The target is the Peptidase M10 serralysin C-terminal domain-containing protein from Oscillatoriaceae.

Target sequence: MTVGHAKSERVFGAEGADRFFVTSGGNNIMTGGAGADQFWIASAEIPDSANIITDFFSGEDVIGIAGLGIGFDDLTITDGDLGAVISANGSDLAIVTNLSADLVANQDYFVFV

Starting minibinder: RPNSRGVNIGIVSKFKELLEFIKRRAEEKGYSASLYKDKNYVLRIRLSKEQADEMTKFIIAAIIAFLAYLRSLR

In silico complex, binder last:
Amino acid sequence: MTVGHAKSERVFGAEGADRFFVTSGGNNIMTGGAGADQFWIASAEIPDSANIITDFFSGEDVIGIAGLGIGFDDLTITDGDLGAVISANGSDLAIVTNLSADLVANQDYFVFV
Amino acid sequence: RPNSRGVNIGIVSKFKELLEFIKRRAEEKGYSASLYKDKNYVLRIRLSKEQADEMTKFIIAAIIAFLAYLRSLR
């Protein structure tokens, strides 16, 4: 038996505004493409591993966090090997690849429900 | 040309029942929706820009309610 248990998806947007929702698990890879995109982490539980946003465009895109009962001040945003790591309660929610934590740590890029 | 005026929604979940509920409601509203399984279940919905905000609010509410229901079963 091969030890491999990550259940992840890759989801691509076309041209235009796209909206992605991940509701369970981690390692899901979201690529919005052109347009003002929304990347929603909509889980009642902290995922096992971070979900991945590959092309966040500041000023157009947003990151949504729903179901966790947290706000921006509850996030820890740090630099990691792939990009900015967004964490809450000691666990990683998402990684925004190829961007610095300083750029991503802007409450205007987040929506909390 | 490609649907440059529309909104594509992609929802990833291990919970097929959640996605079936959302799919049914999208279809009742006349939206194009497809549900498939790869590693997880994926629901895709294609909408106009005018329809997207309302559907987004519905999807968020449905996900939150479903996950709260699951927590209540323990």

All structures and binding effects described here are computed predictions, not measurements.

The first mutant changes the binder's G to L at position 6, N to T at 8 and R to Q at 74. G6 grazes target G16 and A17, N8 in the first strand hydrogen-bonds to target D18 and R19, and R74 has no steady contact. For this mutant, predicted binding is about steady, so the starting sequence remains the working design. T8 keeps the backbone bonds but loses the side-chain bond to target D18, which seems dispensable.

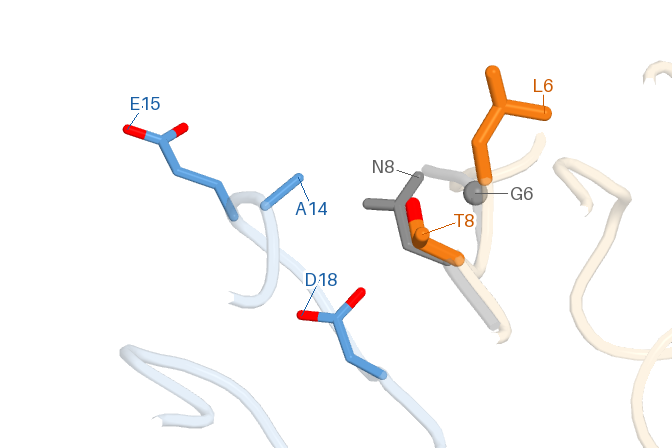
N to T at 8 and G to L at 6 near target A14, E15 and D18, with old side chains gray, new ones orange and target residues blue. In every panel, a dashed line is a polar contact in that particular model; the text counts only contacts that most of the models share.

Further along that strand come I to L at position 11 and S to Q at 13. Binder I11 rests on target F21, and S13 lies against target T23 and hydrogen-bonds to it. In this variant, modelled recognition is poorer, and neither mutation is kept. L11 still meets target F21 and Q13 bonds to target T23 and S24, but binder N40 loses contacts at target K7 and E9, suggesting a disturbed fit nearby.

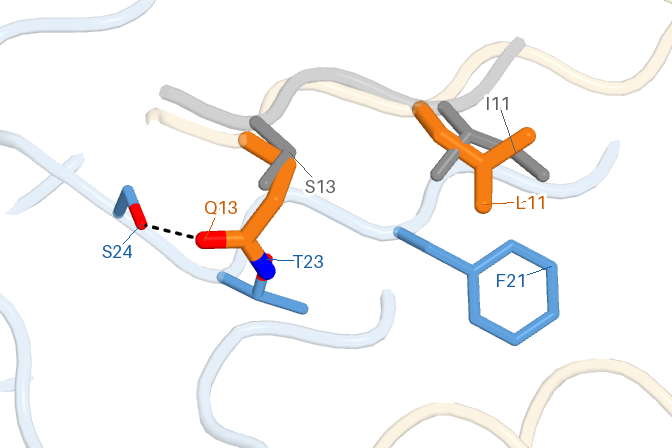
S to Q at 13 and I to L at 11, with target F21, T23 and S24.

The next mutant pairs S to L at position 4, a loop site without steady contacts, with T to L at 56 in the second helix, where threonine hydrogen-bonds to target R19 and touches F21. The model suggests that affinity is lower, and the pair is dropped. Leucine touches both target residues but has no hydroxyl, and binder A52 also loses its bond to R19. The missing polar contacts may be the cost.

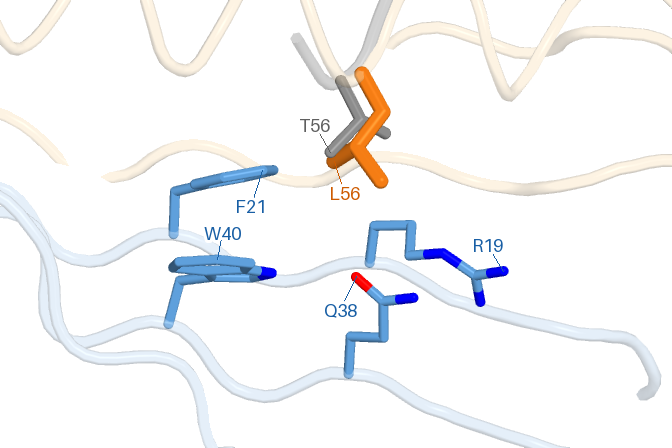
T to L at 56, with target R19, F21, Q38 and W40.

F to Q at position 15 and I to F at 60 replace a loop residue lying against target S24 and a helix residue nestled among target F21, W40 and V113. Together they greatly weaken predicted binding and are discarded. Q15 only brushes target S24, F60 trades target V113 for A66, and binder I63 leaves target F21. The ring may fit this hydrophobic patch poorly, though either mutation could be responsible.

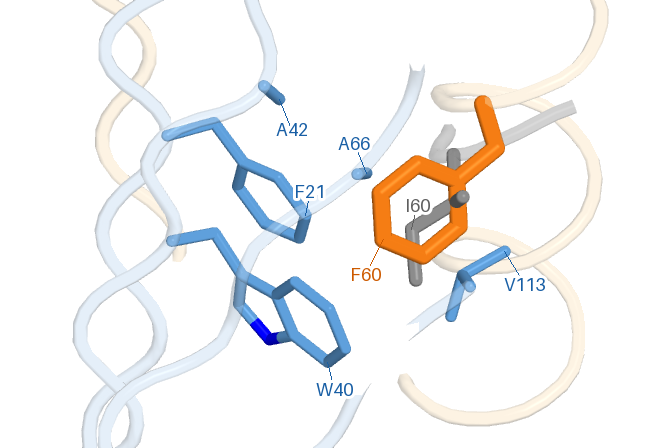
I to F at 60, with target F21, W40, A66 and V113.

Another mutant combines G to Q at position 10, I to V at 11 and I to D at 59. Binder G10 pairs with the backbone of target R19 and F21, and both isoleucines touch F21. In the prediction this looks like a large step backward, and the working design stands. Q10 gains contacts with target V11, F12 and F20, and binder V11 still meets target F21, but D59 has no steady partner. Placing a charge beside that aromatic ring is a plausible cause.

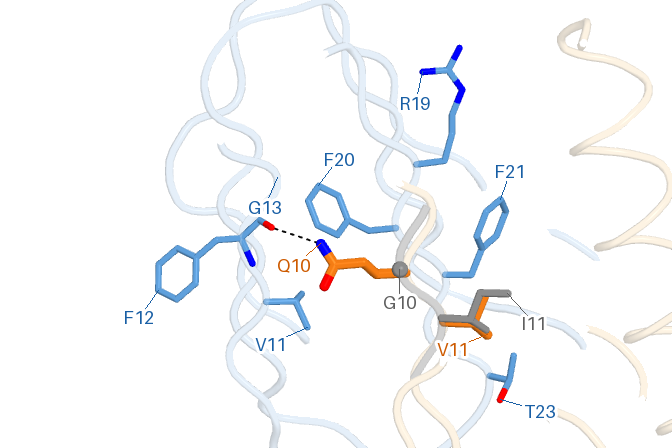
G to Q at 10 and I to V at 11, with target V11, F12, F20 and F21.

In the binder's loops, F to S at position 15 accompanies K to D at 39. F15 leans on target S24, and the K39 backbone bonds to target E9. For this pair, computed binding is lower, and both are set aside. The backbone bond survives, but S15 loses touch with the target. Losing the ring may matter, as may adding an acid near target E9.

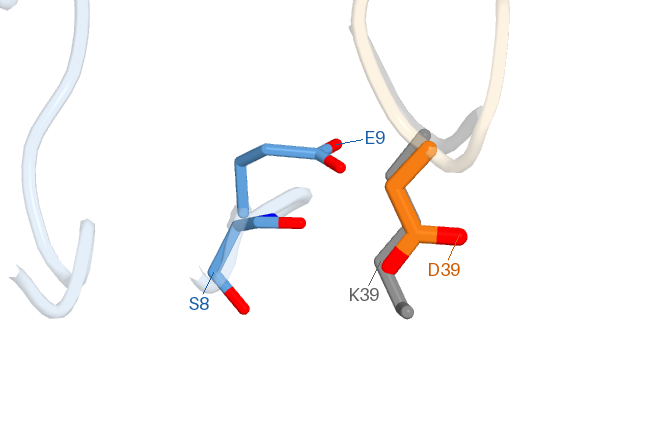
K to D at 39, with target S8 and E9.

S to Y at position 4 and N to R at 8 alter the noncontacting serine and the asparagine bonded to target D18 and R19. Predicted recognition is essentially intact, and the working design stays as it is. R8 pairs with the backbone of target A17 and R19 and reaches that of E15. Position 8 seems tolerant because its main chain does most of the work.

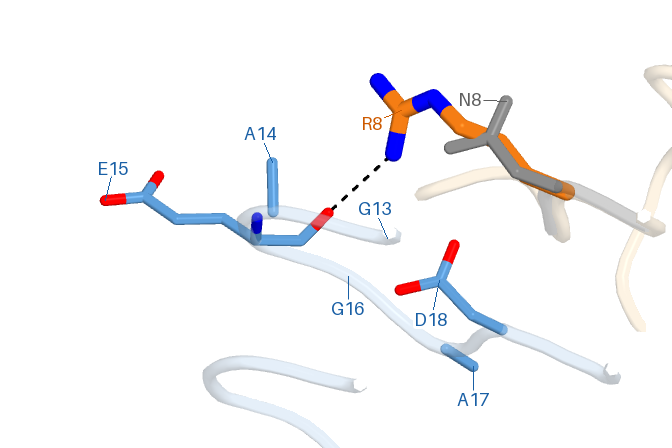
N to R at 8, with target E15, A17 and D18.

Next come N to D at position 8, V to I at 12 and D to E at 38. Binder N8 bonds to target D18 and R19, V12 pairs with the backbone of target F21 and T23, and both V12 and D38 touch target E9. The model leaves affinity about where it was, and nothing is adopted. Strand pairing persists, and I12 adds contacts with target V11, V22 and N28. Any gain may be offset by repulsion between binder D8 and target D18, while E38 still sits near target E9.

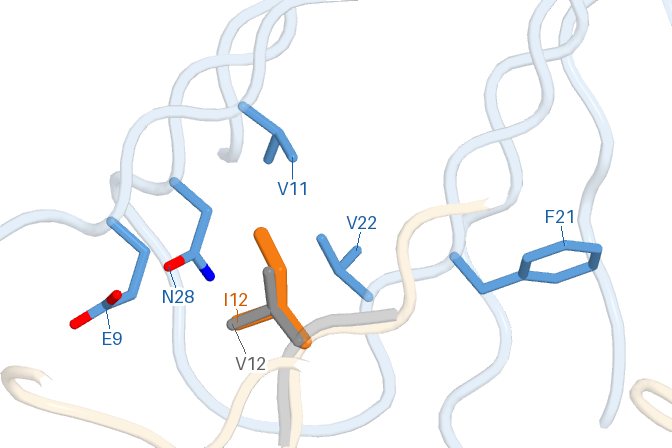
V to I at 12, with target E9, V11, V22 and N28.

I to A at position 11, V to P at 12 and K to N at 39 involve, respectively, the contact with target F21, the pairing with target F21 and T23, and the bond to target E9. The combination sharply weakens predicted binding and is rejected. All three new residues merely skim the target, and the strand slips register, with binder N8 now pairing with target F21. Proline, which lacks a backbone NH, probably disrupts the pairing, and alanine may compound this by removing an anchor.

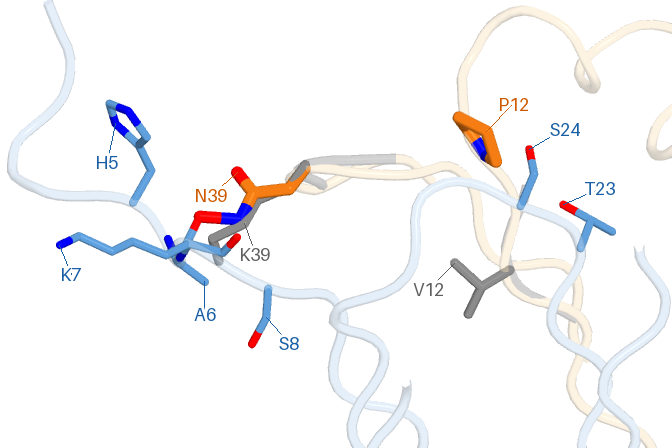
V to P at 12 and K to N at 39 near target A6, K7, T23 and S24, with the old binder laid onto the new pose.

The following mutant carries I to L at position 11, I to V at 60 and R to G at 71. Both isoleucines touch target F21, I60 also meets target W40 and V113, and R71 bonds to the backbone of target A44. As modelled, it looks like a step backward and is not kept. L11 holds its contact, but V60 falls short of target F21 and G71 has no steady partner. The helix probably loses grip, although no single mutation is isolated.

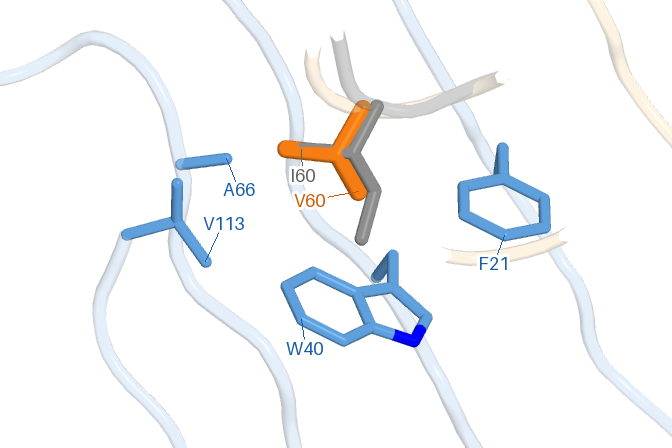
I to V at 60, with target F21, W40 and V113.

Within the second helix, T to W at position 56 joins L to M at 67. T56 engages target R19 and F21, and L67 covers target S43 and A44. For this mutant, predicted binding is much lower, so the working design is unchanged. W56 lies against target R19 and W40 without the hydrogen bond or the F21 contact, and M67 retains only target A44. Tryptophan may be too bulky to sit where threonine does.

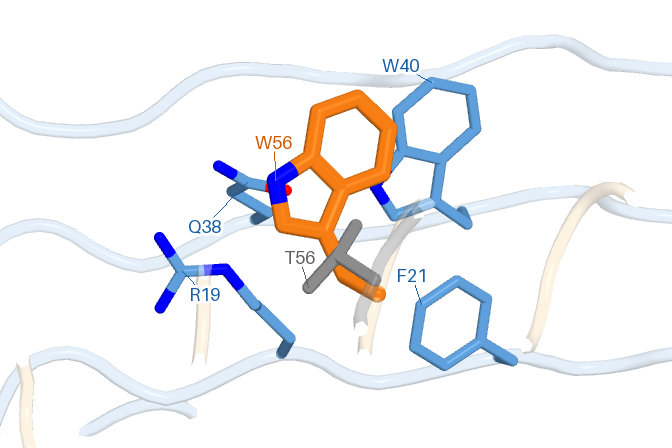
T to W at 56, with target R19, F21 and W40.

V to P at position 12 then appears with T to E at 56, replacing the valine paired with target F21 and T23 and the threonine bonded to target R19. In this variant, computed recognition is poorer, and both mutations are dropped. E56 forms a salt bridge with target R19, and P12 fits against target E9, V11, V22 and N28 but makes no backbone bonds. The new side-chain contacts apparently cannot replace strand pairing.

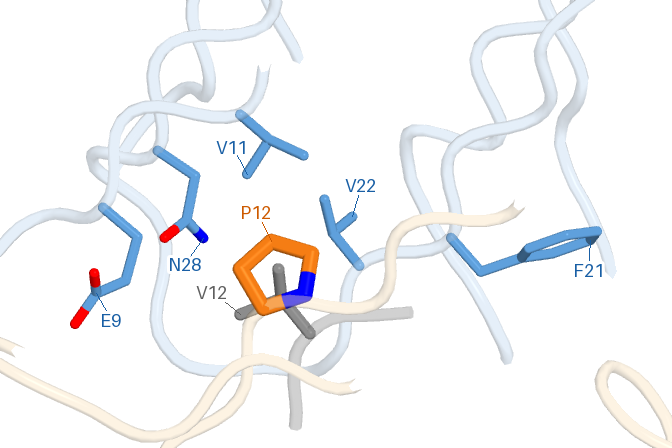
V to P at 12, with target E9, V11, V22 and N28.

V to Q at position 7, I to M at 59 and R to F at 71 change residues that touch target A17 and R19, target F21, and target A44, respectively. The model suggests that affinity falls, and the mutant is passed over. Q7 hydrogen-bonds to target R19 and M59 still meets target F21, but F71 makes no lasting contact. Losing the arginine's bond to target A44 is one possible reason.

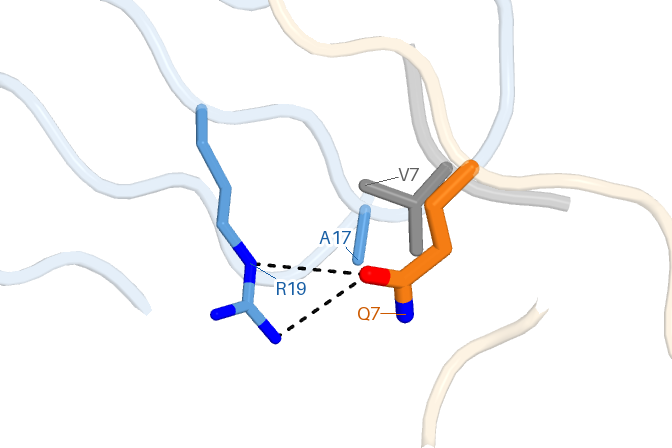
V to Q at 7, with target A17 and R19.

Another combination is I to E at position 9, S to T at 13 and I to L at 63. I9 sits on target F21, S13 bonds to target T23, and I63 spans target F21, T23 and A42. These mutations severely weaken predicted binding and are abandoned. The binder cannot be placed reliably, so contacts offer no explanation, though a glutamate beside target F21 is a reasonable chemical suspect.

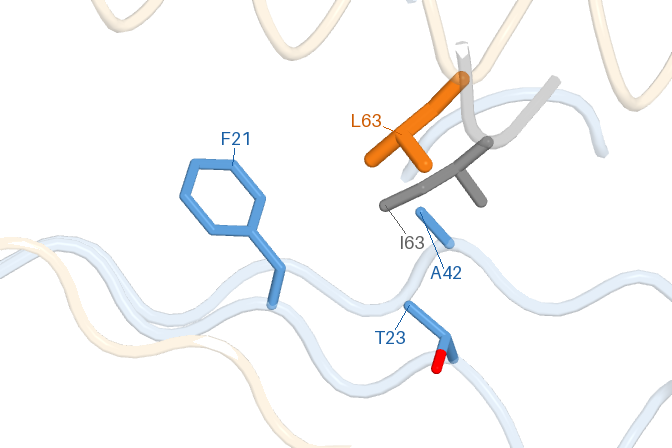
I to L at 63, with target F21, T23 and A42.

The first strand next receives N to T at position 8, G to I at 10 and I to V at 11. N8 bonds to target D18 and R19, G10 offers only backbone bonds, and I11 touches target F21. In the prediction this looks like an improvement, and it becomes the working design. I10 keeps the pairing and adds a side chain against target V11 and F20, T8 pairs with target A17 and R19, and binder V11 stays on target F21. Isoleucine suits both a strand and a nonpolar surface, making it a likely contributor, though its effect is not isolated.

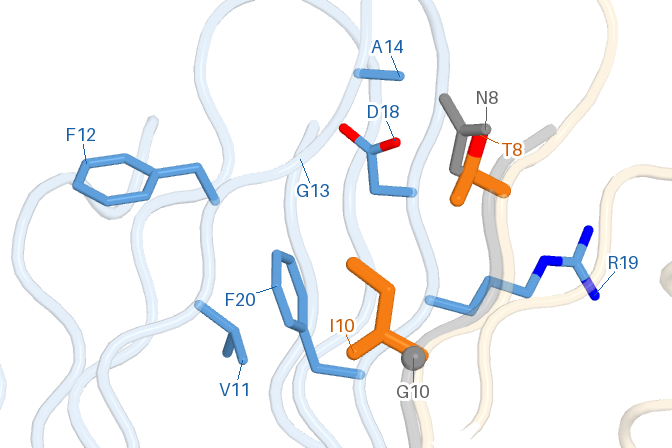
G to I at 10 and N to T at 8, with target V11, D18, R19 and F20.

On this background come F to Y at position 15 and L to T at 67. F15 now only grazes target S24, while L67 rests on target S43 and A44. For this pair, predicted binding is higher, and both are kept. Y15 remains peripheral, T67 meets target A44 and E45, and binder I9, V12 and I60 gain contacts with target R19, V22 and A66, respectively. A small polar residue may suit the acidic edge at target E45, but the contacts do not settle which mutation helps.

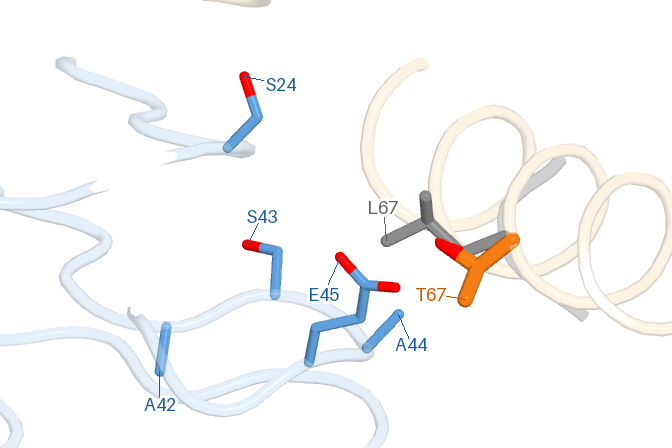
L to T at 67, with target S43, A44 and E45.

This last mutant is the best overall and is predicted to bind far better than the start. It carries N to T at 8, G to I at 10, I to V at 11, F to Y at 15 and L to T at 67.

Final sequence: RPNSRGVTIIVVSKYKELLEFIKRRAEEKGYSASLYKDKNYVLRIRLSKEQADEMTKFIIAAIIAFTAYLRSLR

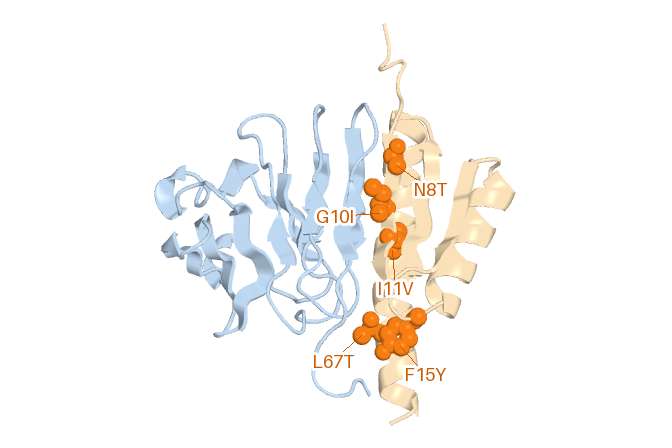
The final complex, with the target pale blue, the binder pale orange and side chains that differ from the start as orange spheres.

The predictions favor a binder whose strand pairs through positions 8, 10 and 12 with the backbone of target A17, R19, F21 and T23. Position 8 accepts varied polar side chains, while branched hydrophobic residues suit 9 through 12, including isoleucine at 10 against target V11 and F20. Binder positions 9, 11, 59, 60 and 63 surround target F21 with aliphatic side chains. Around this core, the favored design has T56 and D53 engaging target R19, S13 bonding to target T23, T67 beside target E45, R71 bonding to target A44, and an aromatic residue at 15.

Judging from mutants with several changes at once, the predictions disfavor proline at 12, acids at 9 or 59, leucine or alanine at 11, larger residues at 56, phenylalanine or valine at 60, and loss of the ring at 15 or the arginine at 71.